The binder covered a largely helical surface of the ribonuclease VapC from an unclassified Candidatus Bathyarchaeota archaeon, where nonpolar side chains lay among lysines, arginines and glutamates. The structures and outcomes described here were all computed, and none was measured.

Target sequence: MGTKPSLLDTTVFIAAAFPREKHHKEGRSIITSVEEGVLGEPVITDYILDEVVTFVRKKVGAAASIEILDAMANSPRLRLVIVESRHFEAGLQIFRTYEGLSFTDAISVAVMRDLGIEVIYSFDSDFDGIPGIVRLTTV

Starting binder, a 67-residue minibinder: VSEEEFESVDAAIDQVLAEKEAARANGDADDDDDDDILYIEDYKEFRREAYSADSPFRKLYFPDLLR

In silico complex, binder last:
């Protein structure tokens, strides 16, 4: 039985990395499933990587931010997708349509549609109104 | 990542923490600095766990340690 493709949102990484986060337990569980191979190689975008690294730099410092950047960018458990012009153009239209989405979220939807990915792991309920997208908070 | 690299980053994080704690003791800290201290302590706990051989984060965050 093959694994269903998915994308992991910024909120999962932040929740898993900081024990006082509201969704820490769920984030940790999702990351455990990634490590075990249950999710195959879920997608992140360079925009998502940017958000995680920037948060860690602001909260913890430069050395920590470089460490997590290298780890996530080189992880054999993640598929890093670099945003292309077609994703940016589609993301602009999505961003204009759905007022609750950040631009990063709109780009994530564009990448998902381009790759035929229906499942996103995210603690941001603003994805719930997007046609063709299923948001999960558990594996 | 080697054990030396792990400890080097840990020391850098401790320096950031010490600077924020010193600012608080001198009355120079703001609300963001106090929140950052708590987040730094959390992240150090996360790093220590992730470095362990049985961690679910090891392959994702520290793949070189899995050799």
């Amino acid at each position: 039985m093959g694994t269903k493709p998915s994308l992991l949102d910024t909120t999962v990484f932040i929740a898993a990395a900081f024990p006082r986060e509201k969704h820490h337990k769920e984030g940790r569980s999702i990351i455990t499933s990634v490590e075990e191979g249950v999710l195959g190689e879920p997608v992140i975008t360079d925009y998502i990587l940017d958000e995680v690294v920037t948060f860690v730099r602001k909260k913890v410092g430069a050395a920590a931010s470089i460490e997590i950047l290298d780890a996530m960018a080189n992880s054999p458990r993640l598929r890093l997708v670099i945003v292309e012009s077609r994703h940016f153009e589609a993301g602009l239209q999505i961003f204009r349509t759905y007022e609750g989405l950040s631009f990063t979220d709109a780009i994530s939807v564009a990448v998902m549609r381009d790759l035929g990915i229906e499942v996103i792991y995210s603690f941001d309920s603003d994805f719930d109104g997007i046609p063709g997208i299923v948001r999960l908070t558990t594996v | 990542v080697s054990e030396e690299e792990f400890e080097s980053v840990d020391a850098a994080i401790d320096q950031v923490l010490a600077e924020k704690e010193a600012a608080r003791a001198n009355g120079d800290a703001d609300d963001d600095d106090d929140d950052d201290i708590l987040y730094i302590e959390d992240y150090k706990e996360f790093r220590r766990e992730a470095y362990s051989a049985d961690s679910p984060f090891r392959k994702l965050y520290f793949p070189d340690l899995l050799r």

The binder's second helix ran across the target's Ala17 to Glu21 and Phe55 to Glu67. Its third helix lay near target Arg28 to Glu35, and its first touched the edge of the site. Each step mutated the parent, meaning the best design so far.

The first step changed Asp36 to Glu and Tyr43 to Gln, and the variant was predicted to bind worse. In the second helix, Asp36 had formed a salt bridge with target Lys59, while Tyr43 had rested on target Ala17, Phe18, Val56, Val60 and Ala64. The variant could not be placed reliably, but a polar amide seemed a poor substitute for a ring on that greasy patch.

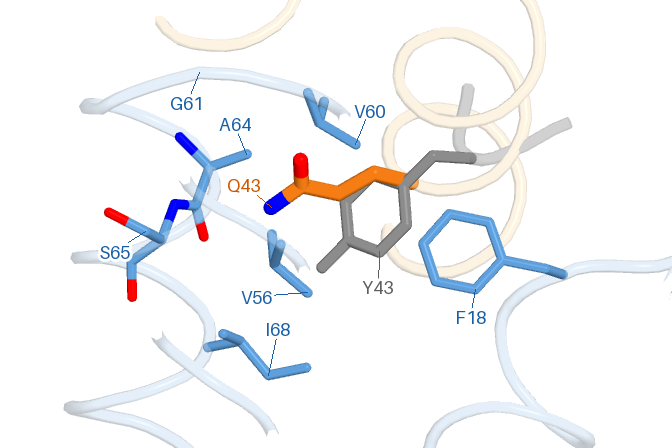
Tyr43 to Gln, overlaid on the parent's pose near target Phe18, Val56 and Val60, with the old side chain gray, the new one orange and target residues blue. The close-ups each come from a single predicted structure, whose polar contacts are dashed; a bond that most other predictions lack is treated as absent in the text.

Tyr43 to Trp and Leu60 to Phe made the binder stickier in the prediction. Trp43 kept most of the tyrosine's partners, trading target Ala64 for Ile68. In the third helix, Phe60 retained target Ile31 and Leu78 and added Phe13 and Met72, and its backbone hydrogen bond moved from target Ser75 to Glu35. Larger rings plausibly filled both nonpolar patches better, and this became the parent.

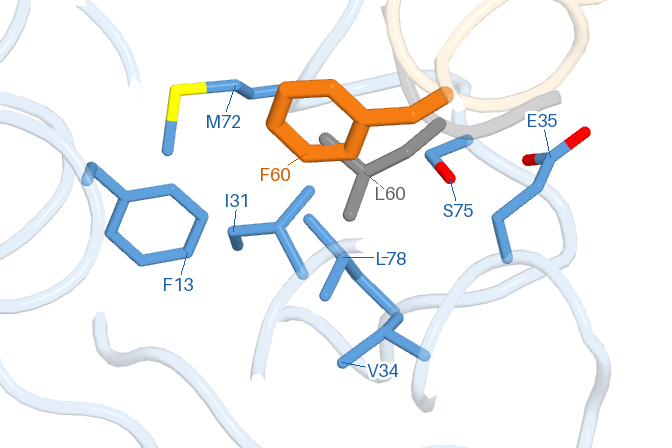
Leu60 to Phe, with target Phe13, Ile31, Met72 and Leu78.

Asp42 to Asn, Phe46 to His, Lys59 to Arg and Phe62 to Tyr together greatly impaired predicted binding. The binder's Asp42 had paired with target Arg20, Phe46 had touched target Ala17, Lys59 target Glu35, and Phe62 target Glu67. No dependable pose emerged, so the lost charge and the more polar ring at 46 were only suspects.

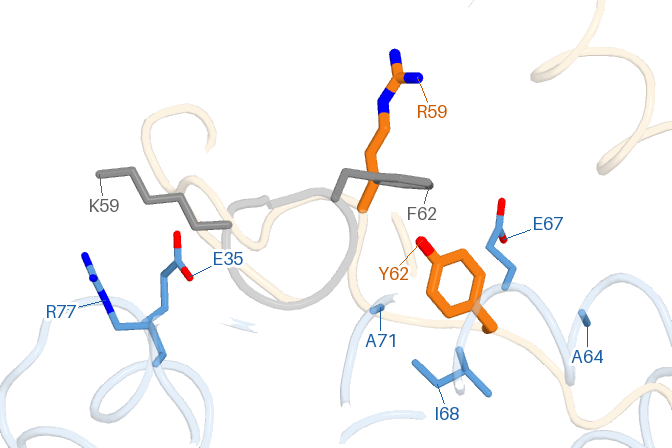
Phe62 to Tyr and Lys59 to Arg, overlaid on the parent's pose near target Glu35 and Glu67.

The variant with Asp36 to Ser and Tyr51 to Trp was expected to bind better. Ser36 exchanged the salt bridge to target Lys59 for a hydrogen bond to that residue's backbone, and binder Ile40 gained contact with target Val60. A short hydroxyl may have suited this close approach. Neither ring at 51 touched the target steadily, though an indirect effect remained possible. Both mutations were carried forward.

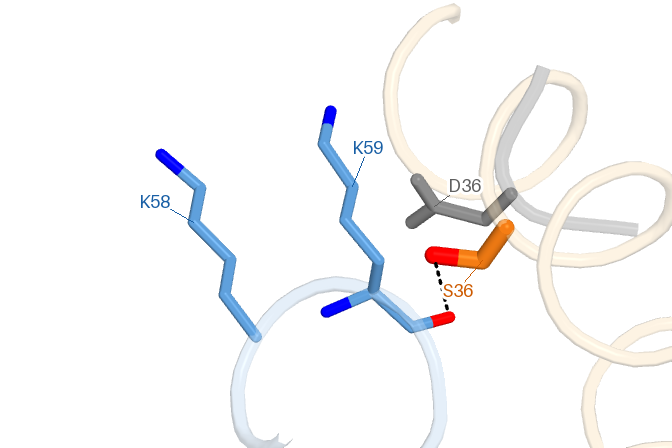
Asp36 to Ser, with target Lys58 and Lys59.

Trp43 to Tyr and Lys59 to Arg left the modelled binder less sticky. The binder's Arg59 gained a salt bridge to target Glu35, but the smaller ring at 43 gave up target Val56 and Ile68, and binder Phe60 lost target Met72. Thinner nonpolar packing was a plausible cause.

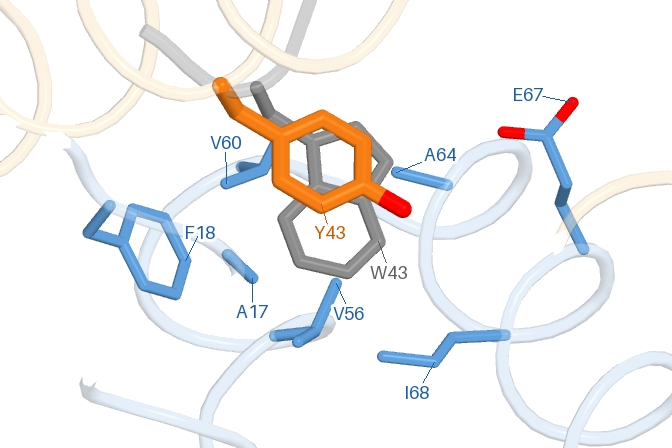
Trp43 to Tyr, with target Phe18, Val56, Val60 and Ile68.

Val9 to Trp with Asp42 to Ala sharply weakened computed binding. Ala42 could not pair with target Arg20 and only grazed Phe18 and Pro19. In the first helix, Trp9 stayed on target Ala63 but swapped Glu67 for Ile66. Either the missing charge or the added bulk could have been responsible.

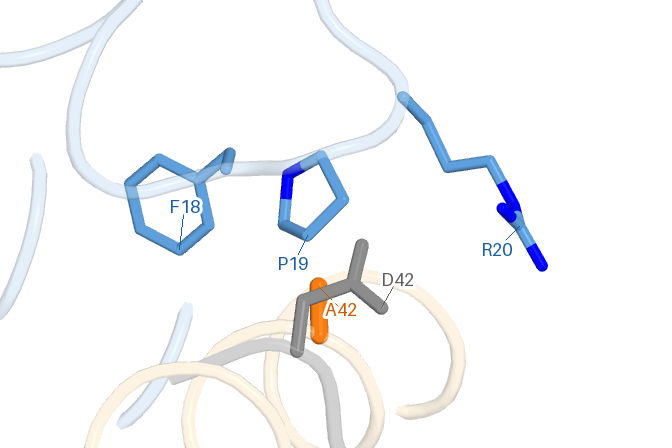
Asp42 to Ala, with target Phe18, Pro19 and Arg20.

With Leu38 to Phe and Pro56 to Gly, the variant was predicted to bind about equally, and the parent stayed. Phe38 leaned on target Arg20, which leucine had hardly reached, while Gly56 gave up most of proline's contact with target Thr32. These changes may have cancelled, or both may have mattered little.

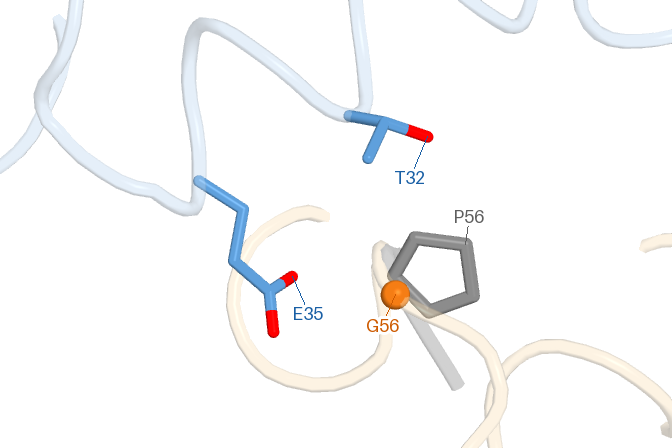
Pro56 to Gly, with target Thr32 and Glu35.

Ser36 to Lys and Asp42 to Asn made the binder far less sticky in the model. Lys36 lost the backbone hydrogen bond and brought a positive charge near target Lys58 and Lys59. Asn42 still lay against target Phe18 and Pro19 but formed no salt bridge with Arg20. Both mutations seemed ill matched to these basic residues.

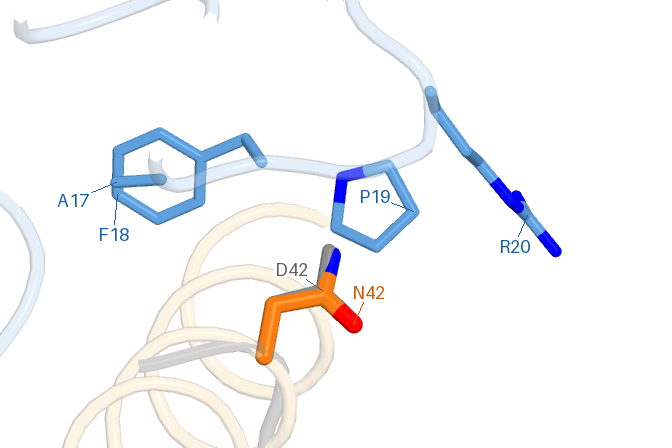
Asp42 to Asn, with target Phe18, Pro19 and Arg20.

Phe46 to Arg and Ser55 to Ala were computed to impair binding severely. Ser55, in a loop, had made no lasting contact, whereas Phe46 had covered target Ala17. Putting a charge beside that nonpolar patch was the likelier problem, although there was no trustworthy pose to check.

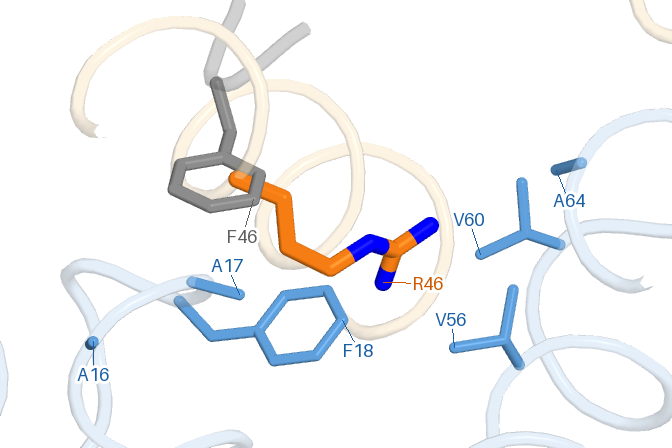
Phe46 to Arg, overlaid on the parent's pose near target Ala16, Ala17 and Phe18.

The variant with Leu38 to Phe and Tyr39 to Arg was expected to bind about as well as the parent, which was kept. Phe38 took over Tyr39's contacts with target Phe18, Phe55 and Lys59, apparently substituting one ring for another. Arg39 sat near the like charge of target Arg20, and the binder's Asp42 lost its salt bridge there. A new bridge from binder Asp32 to target Lys58 may have helped compensate.

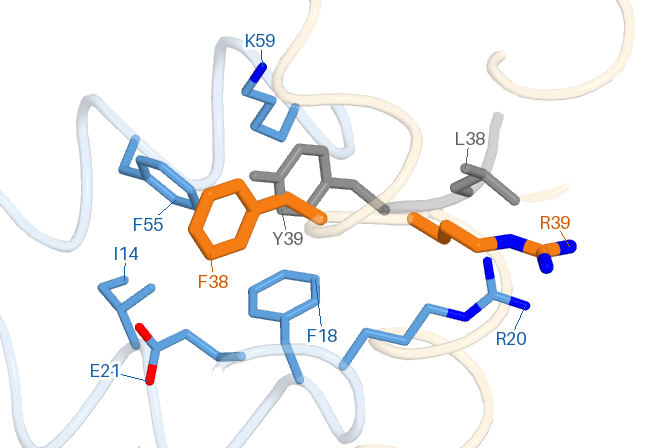
Tyr39 to Arg and Leu38 to Phe, with target Phe18, Arg20, Phe55 and Lys59.

Ser36 to Ala, Arg47 to Val, Glu49 to Arg and Ser55 to Gln rendered the binder much less sticky by prediction. They removed the hydroxyl that had bonded to target Lys59, Arg47's pairing with target Glu67, and Glu49's with target Arg28. The pose was uncertain, but losing these polar anchors together could have explained the drop.

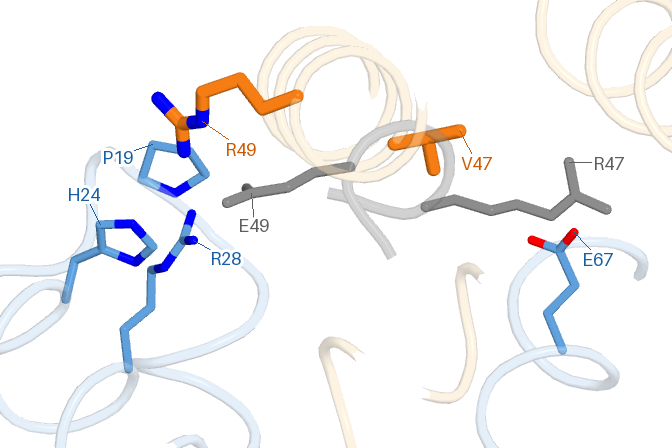
Glu49 to Arg and Arg47 to Val, with target Arg28 and Glu67.

Pro56 to Val, Phe57 to Arg, Arg58 to Phe and Phe62 to Arg badly impaired modelled binding. Pro56 had touched target Thr32 and Phe57 had lain on target Arg28 and Ile31, while the other two had only brushed the surface. Arg57 might have been repelled by target Arg28, but no reliable pose supported that inference.

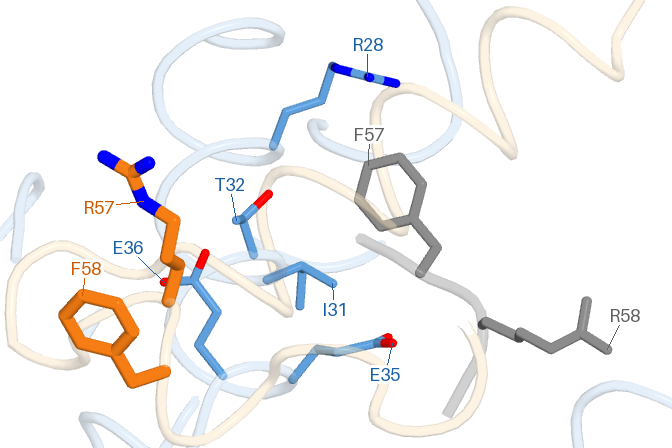
Phe57 to Arg and Arg58 to Phe, overlaid on the parent's pose near target Arg28, Ile31 and Glu35.

The variant with Phe57 to Ile, Lys59 to Arg, Tyr61 to Leu and Phe62 to Tyr was predicted to bind far better. Ile57 kept target Arg28 but lost Ile31, and the binder's Arg59 rested on target Glu35, no longer close to target Arg77. Leu61 gave up a hydrogen bond to target Glu67 and packing on Ile68, while Tyr62 now bonded to Glu67. Farther away, binder Tyr39 and Asp42 gained hydrogen bonds to target Glu21 and the Arg20 backbone. The binder may have seated better overall, since local contacts hardly explained so large a gain. All four were carried forward, though Arg59 and Tyr62 had also appeared in poorer variants.

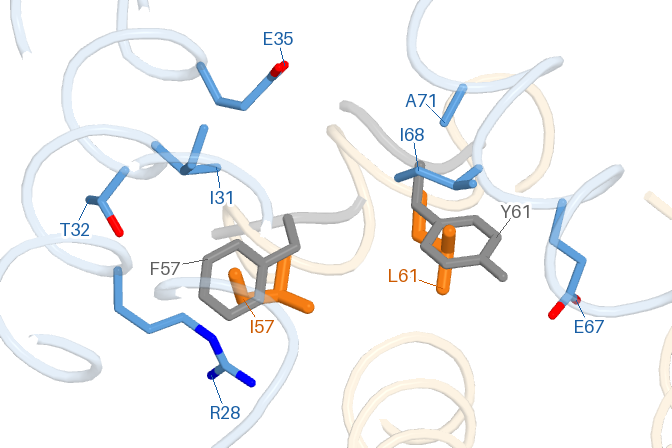
Phe57 to Ile and Tyr61 to Leu, with target Arg28, Ile31, Glu67 and Ala71.

Val9 to Thr and Arg67 to Gln left the binder's predicted stickiness about the same, and neither was kept. Thr9, similar in shape to valine, stayed on target Glu67 and added Ala63. The binder's last residue made no steady contact in either form.

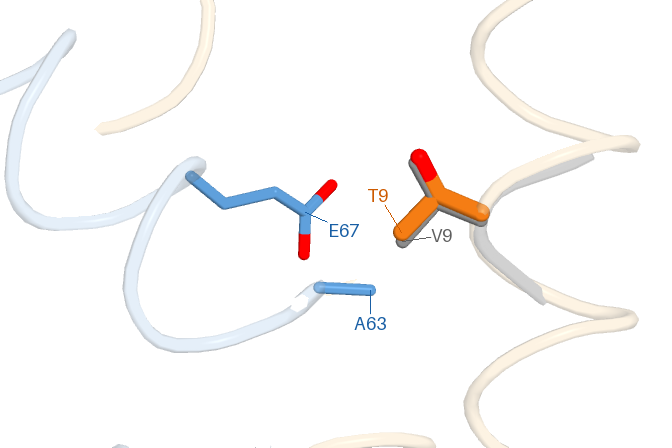
Val9 to Thr, with target Ala63 and Glu67.

Asp42 to Gln, Phe46 to Trp, Glu49 to Leu and Arg59 to Gln greatly reduced computed binding. Gln42 kept the hydrogen bond to target Arg20's backbone but not the salt bridge, and Leu49 lost the bridge to target Arg28. Trp46 traded target Arg28 for Ile68, and Gln59 scarcely reached target Glu35. Neutralizing both acids was a likely contributor.

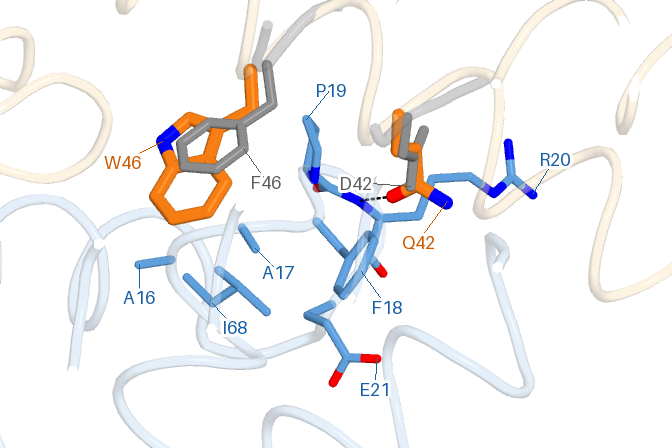
Asp42 to Gln and Phe46 to Trp, with target Ala17, Arg20 and Ile68.

The variant with Asp32 to Glu, Asp35 to Gln, Ser36 to Tyr and Arg47 to Tyr was expected to bind far worse. Asp32 had lacked a steady partner, but Asp35 and Ser36 had held target Lys59, and Arg47 had paired with target Glu67. Lost charges and crowding at 36 were possible causes, as no credible pose was found.

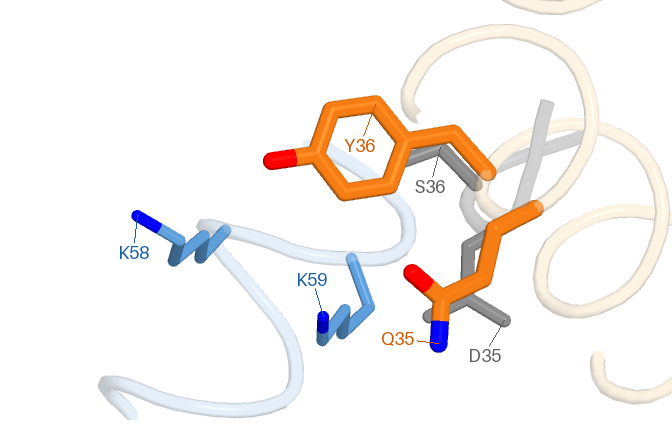
Ser36 to Tyr and Asp35 to Gln, overlaid near target Lys58 and Lys59.

The best design came from the thirteenth step and was predicted to bind far better than the start, with a confidently modelled interface. It carried the mutations to Ser36, Trp43, Trp51, Ile57, Arg59, Phe60, Leu61 and Tyr62.

Final binder: VSEEEFESVDAAIDQVLAEKEAARANGDADDDDDDSILYIEDWKEFRREAWSADSPIRRFLYPDLLR

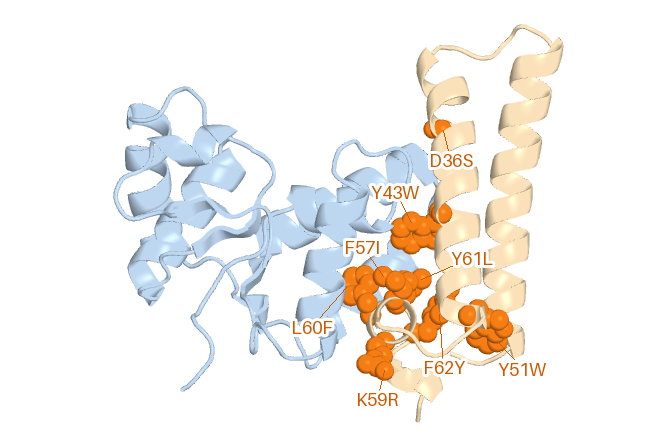
The final complex, with the target pale blue, the binder pale orange and side chains that differ from the start as orange spheres.

Mutations always came in groups, so preferences at single positions remained inferences. The predictions favored large rings on the target's nonpolar patches: binder Trp43 on target Ala17, Phe18, Val56, Val60 and Ile68, and binder Phe60 on target Phe13, Ile31 and Met72. Phe46 and a ring at 38 or 39 supported them. Around that core they favored binder Asp42 against target Arg20, Glu49 against target Arg28, Arg47 and Tyr62 against target Glu67, and Asp35 and a small Ser36 at target Lys59. Binder position 57 suited a nonpolar side chain, while 9, 56 and 67 tolerated the modest changes seen in neutral steps. The predictions argued against neutralizing Asp42, putting polar groups in place of the rings at 43 and 46, adding bulk at 36, and bringing positive charges toward target Arg28 or Lys59.